Student: The target is the PDZ domain of the probable periplasmic serine endoprotease DegP-like from Rickettsia conorii.

Its sequence is: LKKDGKVSRGRLGVTIQDLTEDISEGLGLKNTRGVLVAKVQEDGPGDKAGIKTGDIIIEFADIPVKNTKKLRVIIADAPIDQEVKVKILRDK

The starting design, a 91-residue minibinder, is: SNYNLSRSERVGVFLNLGAFISAQKRRGKSAEEAVRLAERRAREKGVELSEEEKESLRRFYEVATGWRSFRSFLKTARVAQENVRQMRDVV

This is the structural model for those sequences.
């Protein structure tokens, strides 16, 4: 269920939301660590990296992503013009 | 009973209710009971669901099967799509 993608620093072009208990229960997940991708901008960096609506981002640049606040900090600190790995949970 | 929630907070509540509906269906609740519980959950967070929103959740209940149906809810339900476009958490 886990997939990896690569994106440039600065923007993913995705709309995100914290992974709540309701979402975790609805998706059959064990915990609430992660960030839901609610929408992916067409032809944006996230789209080009293969990120889909409904994905749960769990790692960015080899750093665990527990919530949207952490993800924003990680992205802000990421090296400019370097591809970084994004790890996600996806059913199929 | 609506508080001064930001638009993005209200959108987040509604999107969570899609996943909530899926969980209620897995628990064996009927569509009517699932939507009623979703209304109660929304009111706990200061949101009064519109009739359009309730109908969207009812339609979602009919197809809810977990991850794939939730993804479809996020992508194709008109009410959910409008709510996603209004969210401000873009990275």
């Amino acid at each position: 269920l886990k997939k990896d993608g690569k994106v440039s620093r600065g923007r993913l072009g995705v709309t995100i939301q914290d992974l709540t208990e309701d979402i975790s229960e609805g998706l059959g997940l064990k915990n609430t660590r992660g960030v839901l991708v609610a929408k992916v901008q067409e032809d944006g960096p996230g789209d080009k990296a293969g990120i889909k609506t409904g994905d749960i981002i769990i790692e960015f640049a080899d750093i665990p992503v527990k919530n949207t606040k952490k993800l924003r900090v990680i992205i802000a600190d990421a090296p400019i013009d370097q591809e970084v790995k994004v790890k996600i949970l996806r059913d199929k | 009973s609506n508080y001064n929630l930001s638009r993005s907070e209200r959108v987040g509540v509604f999107l969570n209710l899609g996943a909530f509906i899926s969980a209620q269906k897995r628990r064996g609740k009927s569509a009517e009971e699932a939507v009623r519980l979703a209304e109660r959950r929304a009111r706990e967070k200061g949101v009064e669901l519109s009739e359009e929103e309730k109908e969207s959740l009812r339609r979602f209940y009919e197809v809810a099967t977990g991850w794939r149906s939730f993804r479809s809810f996020l992508k194709t339900a008109r009410v959910a799509q409008e709510n996603v476009r209004q969210m401000r958490d873009v990275v």

How does it sit on the target?

Tutor: Every structure here is model-generated, and every effect on binding is predicted from those structures rather than measured. The binder's first helix lies along the target from Gln17 to Gly26, while binder Arg27 and Arg41 form salt bridges with target Glu25 and Asp22, respectively. From the fourth helix, Trp67 and Phe70 cover a patch around target Leu27. The binder's tail pairs with the target's backbone, Asp89 with Ile16 and the terminal Val91 with Leu12, Gly13 and Val14.

Each step mutates the incumbent, the best binder design so far.

Student: What does tryptophan 67 to lysine do?

Tutor: The modelled interface deteriorates. Trp67 rests against target Leu27, Leu29, Ile56, Leu89, Arg90 and Asp91, and hydrogen-bonds to the backbone of Gly54. The variant cannot be placed reliably, but a charged tip probably suits those nonpolar neighbours poorly.

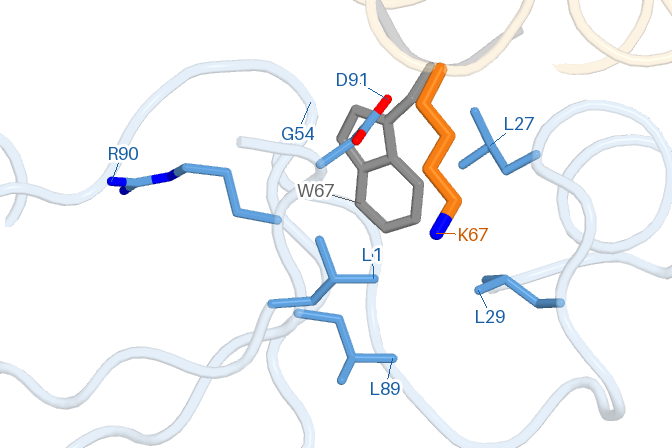
Tryptophan 67 to lysine is laid onto the earlier pose, with the old side chain gray, the new one orange, and target residues including Leu27, Leu29 and Gly54 blue. The close-ups each come from a single predicted structure, whose polar contacts are dashed; a bond that most other predictions lack is treated as absent in the text.

Student: And arginine 71 to tyrosine, in the same helix?

Tutor: It also makes the modelled interface deteriorate. Arg71 forms a salt bridge with target Asp55 and a hydrogen bond to the backbone of Thr53. Losing the charge may matter, though the tyrosine's placement is too uncertain to tell.

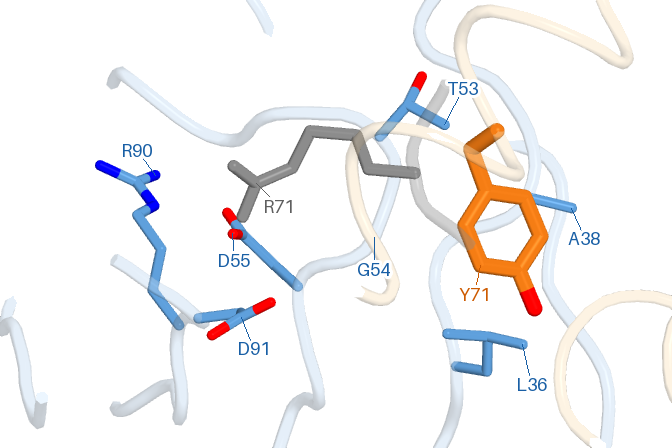
Arginine 71 to tyrosine is shown with target Thr53, Asp55 and Arg90.

Student: What about tryptophan 67 to glutamate together with valine 91 to isoleucine?

Tutor: The modelled interface deteriorates with this pair. Besides replacing the large ring, it alters the terminal side chain, which lies against target Leu12, Ile16, Arg72 and Ile75. No dependable arrangement emerges, and this step cannot separate the mutations.

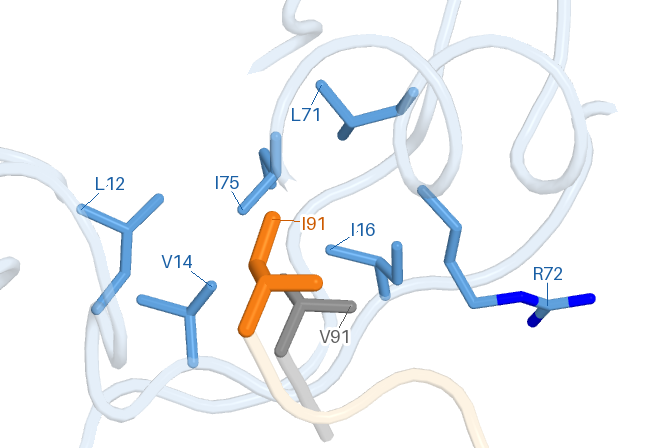
Valine 91 to isoleucine appears among target Leu12, Ile16, Arg72 and Ile75.

Student: How does tryptophan 67 to isoleucine fare?

Tutor: Again the modelled interface deteriorates, and the binder's position is unclear. Isoleucine is nonpolar, but its short, branched shape presumably cannot reach across the patch from target Leu27 to Asp91.

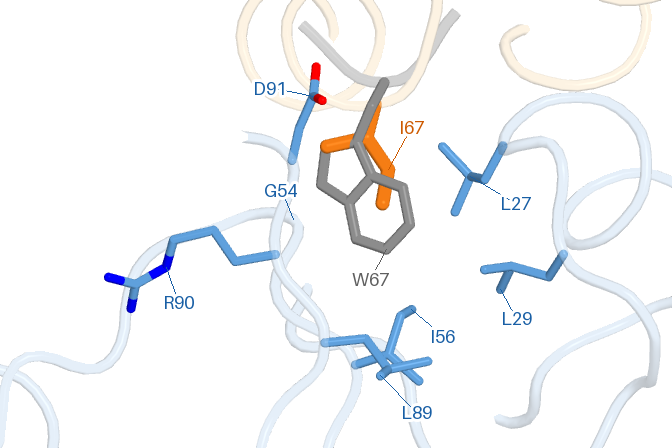
Tryptophan 67 to isoleucine is drawn with target Leu27, Ile56, Leu89 and Asp91.

Student: What happens with leucine 15 to isoleucine, in the first helix?

Tutor: The modelled interface improves, making this the incumbent. Leu15 only grazes target Gln17 and Ala38, whereas Ile15 settles against Gln17, perhaps because it branches nearer the backbone. The backbone of binder Gly12 also gains a hydrogen bond to that glutamine, although binder Asn16 loses contact with target Ile23.

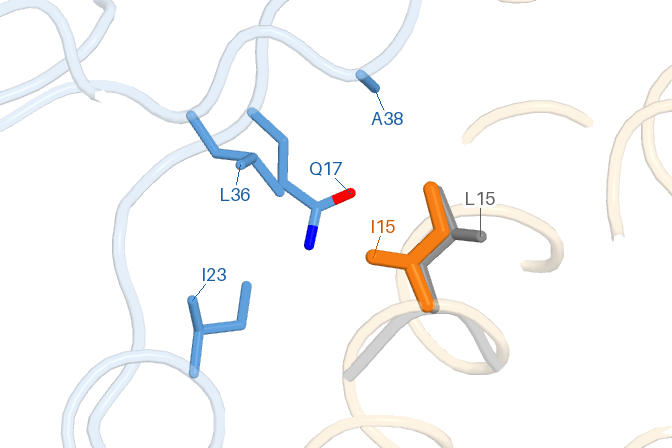
Leucine 15 to isoleucine is shown beside target Gln17 and Ala38.

Student: And tryptophan 67 to lysine on this background?

Tutor: Here the modelled interface deteriorates sharply. As before, there is no trustworthy placement, and the likely cost is trading a broad ring for a charged chain beside the target's leucines.

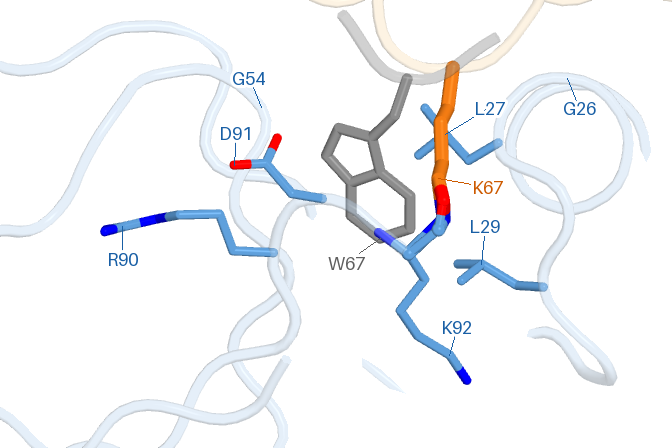
Tryptophan 67 to lysine appears with target Leu27, Leu29, Arg90 and Asp91.

Student: What comes of glycine 12 to lysine, in the first helix?

Tutor: The modelled interface improves greatly, and Lys12 joins Ile15 in the incumbent. It keeps the backbone hydrogen bond to target Gln17 and adds a side chain to lean on that residue. No salt bridge appears, so the benefit may come from packing and a steadier helix. Nearby, binder Asn16 switches a hydrogen bond from target Gln17 to Asp22.

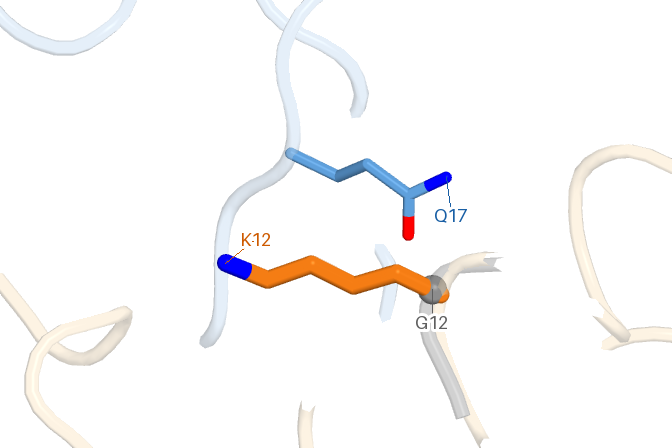
Glycine 12 to lysine is drawn next to target Gln17.

Student: Next door, what about valine 11 to glycine?

Tutor: The modelled interface deteriorates badly, with no reliable fit for the variant. Val11 has no consistent contact with the target, so contacts do not explain this.

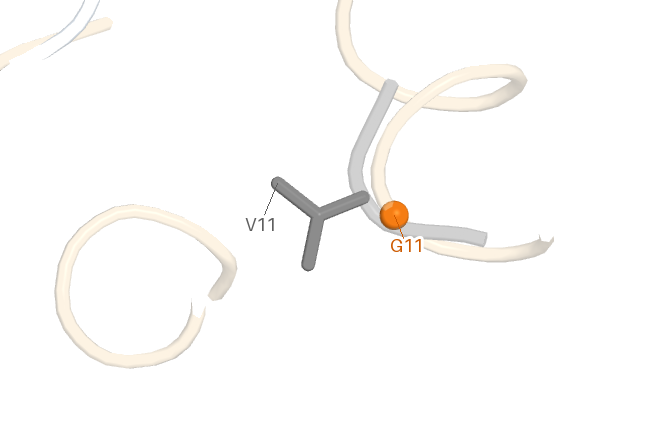
Valine 11 to glycine is laid onto the earlier pose, with no target residue close enough to draw.

Student: How about phenylalanine 70 to leucine?

Tutor: That makes the modelled interface deteriorate markedly. Phe70 spans target Leu27 and Leu36, while leucine reaches only Leu27. The ring seems to supply the breadth this nonpolar surface needs. Binder Asn16 also turns from target Asp22 back to Gln17.

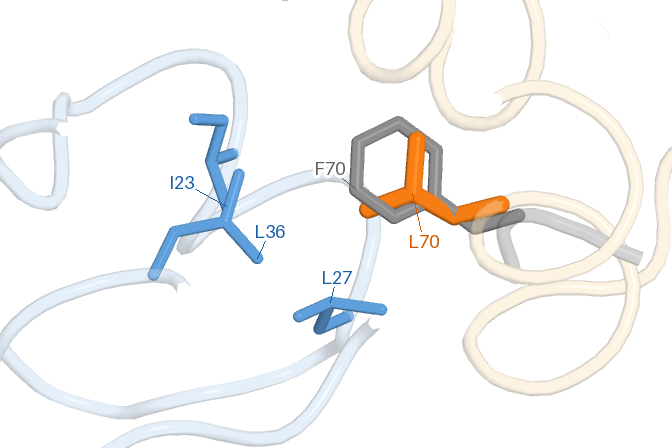
Phenylalanine 70 to leucine is shown with target Ile23, Leu27 and Leu36.

Student: And valine 84 to asparagine, in the fifth helix?

Tutor: The modelled interface deteriorates steeply. Val84 sits against target Lys39, whose long carbon chain may prefer a nonpolar partner to an amide. That is tentative, since the variant's contacts cannot be established.

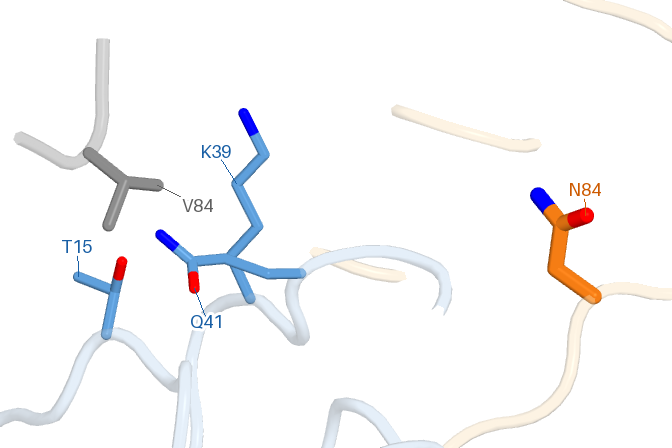
Valine 84 to asparagine is laid onto the earlier pose near target Thr15, Lys39 and Gln41.

Student: What does arginine 41 to phenylalanine do in the second helix?

Tutor: It causes the modelled interface to deteriorate severely. The salt bridge to target Asp22 disappears, and the ring merely brushes that residue. An uncharged ring is probably a poor partner for the carboxylate, and extra contacts from binder Met87 do not compensate.

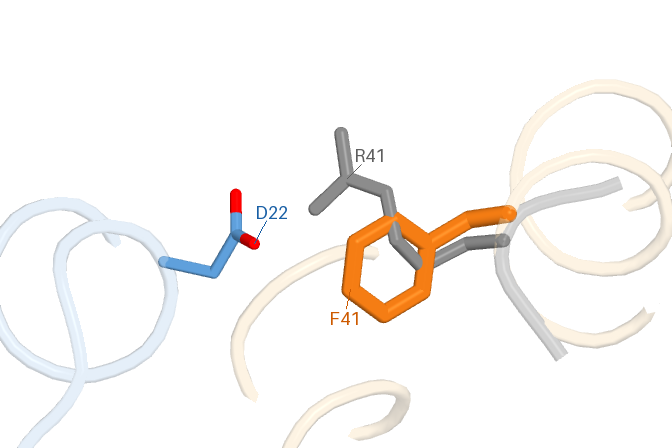
Arginine 41 to phenylalanine appears beside target Asp22.

Student: Back in the first helix, what about serine 22 to isoleucine?

Tutor: The modelled interface improves substantially, so Ile22 is carried forward. Serine hardly reaches target Gly26, but isoleucine lies against it. Glycine leaves its backbone exposed, and a larger nonpolar side chain plausibly covers it better. Elsewhere, binder Arg71 gains a salt bridge with target Asp91, and binder Trp67 reaches target Lys92.

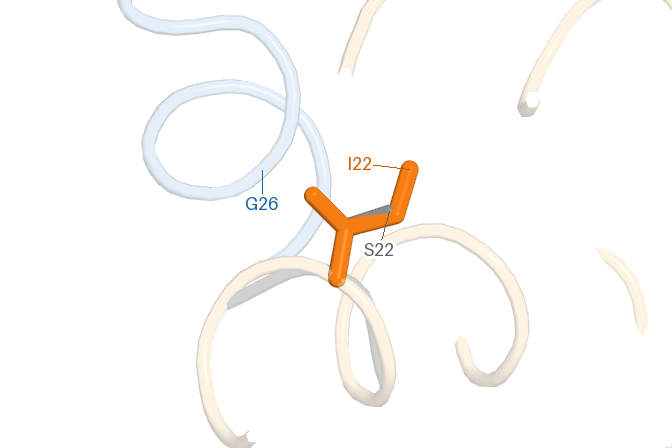
Serine 22 to isoleucine is drawn with target Gly26.

Student: How does leucine 74 to serine turn out, in the fourth helix?

Tutor: The modelled interface deteriorates heavily. Leu74 rests on target Thr53, and serine exchanges that contact for a hydrogen bond to the backbone of target Ala38. Binder Trp67 also loses touch with target Leu29 and Lys92. The new bond apparently cannot repay the lost packing.

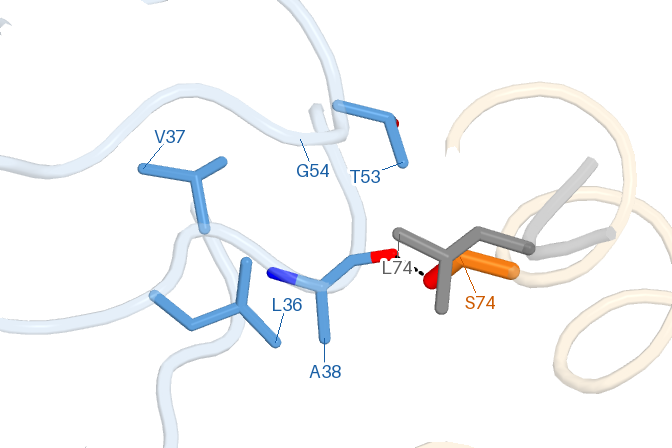
Leucine 74 to serine is shown among target Leu36, Ala38 and Thr53.

Student: What about valine 91 to isoleucine by itself?

Tutor: The modelled interface stays about the same, so the incumbent keeps valine. Isoleucine preserves the backbone hydrogen bonds and additionally touches target Val14 and Leu71, without evident benefit. This points to glutamate 67 as the trouble in the earlier pair, though the background differs.

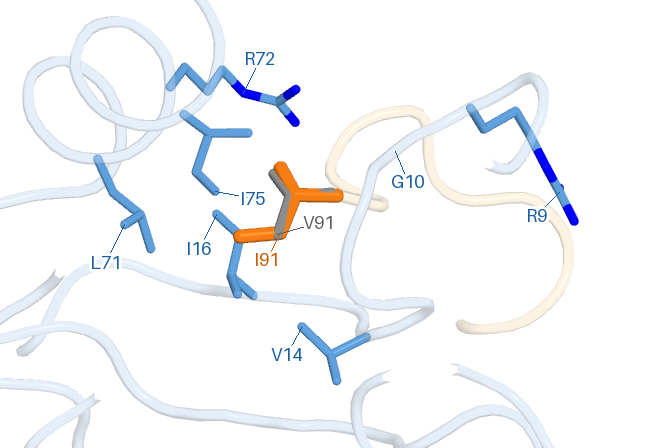
Valine 91 to isoleucine appears with target Val14, Ile16, Leu71 and Ile75.

Student: And phenylalanine 70 to valine?

Tutor: The modelled interface deteriorates greatly. Like leucine, valine holds on to target Leu27 and loses Leu36. No other contacts shift this time, which strengthens the inference that spanning both matters.

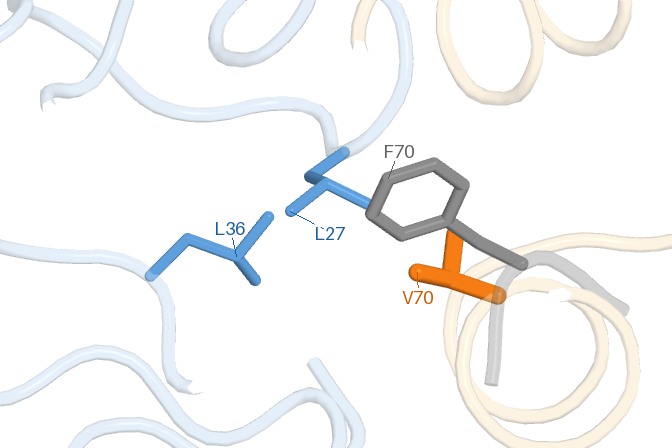
Phenylalanine 70 to valine is drawn with target Leu27 and Leu36.

Student: What follows from tryptophan 67 to valine plus aspartate 89 to tryptophan?

Tutor: Together they make the modelled interface deteriorate sharply. Asp89 pairs with the backbone of target Ile16 and forms a salt bridge with target Arg72. This step removes that charge while shrinking binder residue 67. Either could be costly, and there is no credible bound arrangement to inspect.

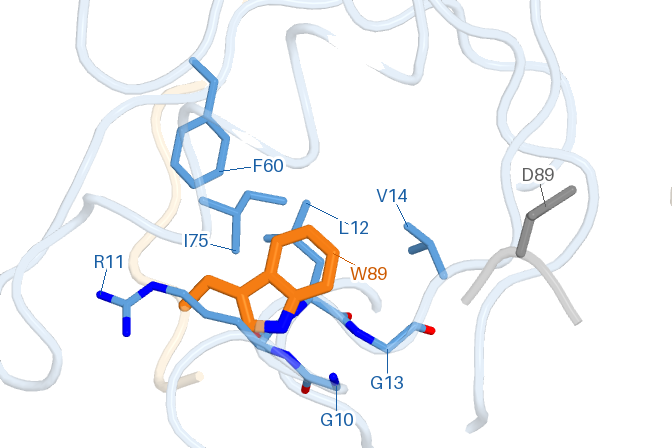
Aspartate 89 to tryptophan is laid onto the earlier pose, with target Leu12, Gly13, Val14 and Ile75.

Student: How about arginine 27 to valine with tryptophan 67 to leucine?

Tutor: The modelled interface deteriorates. Val27 gives up the salt bridge to target Glu25 and finds no lasting contact. Leu67 still meets target Leu27, Arg90 and Asp91, but loses the ring's other contacts, including the Gly54 hydrogen bond. Neither mutation can be blamed alone.

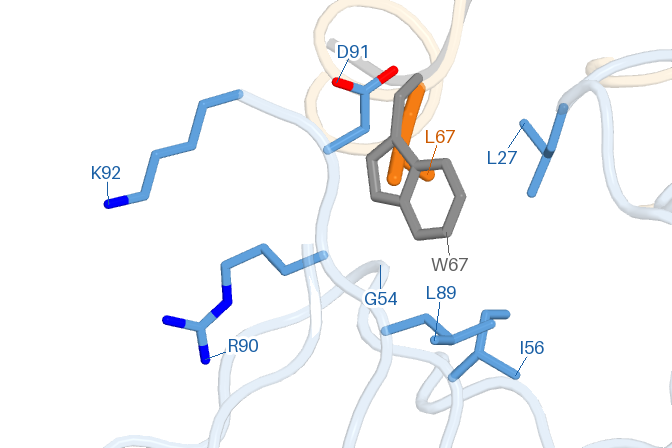
Tryptophan 67 to leucine is shown with target Leu27, Gly54, Arg90 and Asp91.

Student: And arginine 26 to histidine with tryptophan 67 to methionine?

Tutor: The modelled interface is essentially unchanged, and the incumbent stays. His26 loses the arginine's hydrogen bonds to the backbone of target Glu25 and Gly26, while Met67 touches the same residues as Leu67. So tryptophan is replaceable in this setting. Methionine's flexibility or the retained binder Arg27 might explain the difference from the previous step.

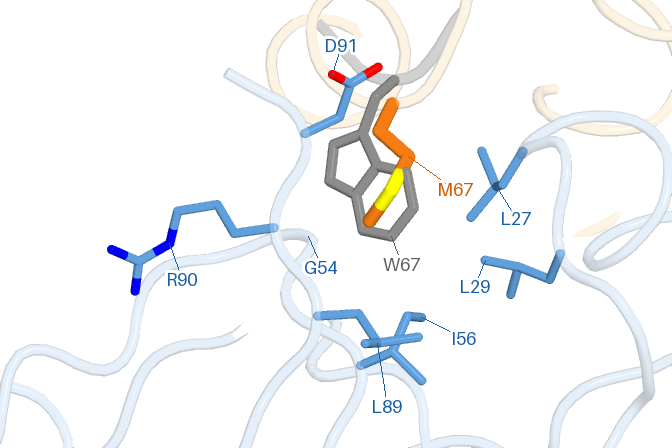
Tryptophan 67 to methionine appears among target Leu27, Arg90 and Asp91.

Student: What happens with valine 11 to glycine and methionine 87 to valine together?

Tutor: The modelled interface improves, and both enter the incumbent. Gly11, like valine, makes no regular target contact. In the tail, Met87 touches target Thr15 and Ala38, while Val87 keeps only Thr15. Binder Trp67 also shifts from target Leu27, Leu29 and Ile56 toward Gly54. These contacts do not readily explain the gain. Gly11 alone is very unfavorable in an earlier step, but that design lacks Ile22, so Val87 cannot simply take the credit.

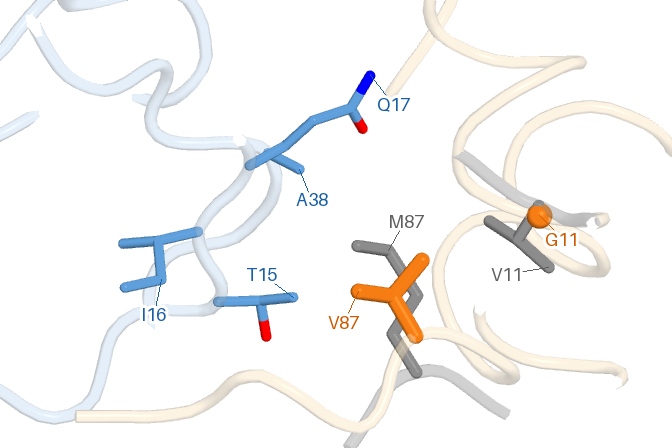
Methionine 87 to valine and valine 11 to glycine are shown with target Thr15, Ile16, Gln17 and Ala38.

Student: Which design ranks highest overall?

Tutor: This one, with Gly11, Lys12, Ile15, Ile22 and Val87. Its modelled interface improves greatly on the start and is predicted with confidence.

Its sequence is: SNYNLSRSERGKVFINLGAFIIAQKRRGKSAEEAVRLAERRAREKGVELSEEEKESLRRFYEVATGWRSFRSFLKTARVAQENVRQVRDVV

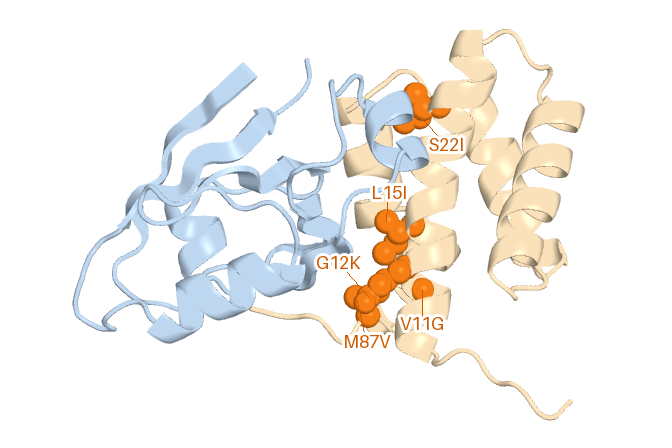
The whole final complex shows the target in pale blue, the binder in pale orange, and side chains that differ from the start as orange spheres.

Student: So what does this target want from a binder?

Tutor: The predictions favor a first helix that fits closely, with Lys12 and Ile15 against target Gln17 and the nonpolar Ile22 over target Gly26. They favor positive charge opposite the target's acidic helix, with Arg41 facing Asp22 and, less certainly, Arg27 facing Glu25.

On the binder's fourth helix, they prefer a large nonpolar residue at 67, tryptophan or possibly methionine, and a ring at 70 that spans target Leu27 and Leu36. Arginine does better than tyrosine at 71, and nonpolar Leu74 and Val84 suit target Thr53 and Lys39. The favored tail keeps its backbone pairing, with Asp89 facing target Arg72 and valine or isoleucine at the end.

They argue against charged or short branched side chains at binder position 67, smaller ones at 70, small polar ones at 74 or 84, and losing the charge at 41. Glycine at 11 depends on its context, and added contacts alone do not guarantee better predicted binding.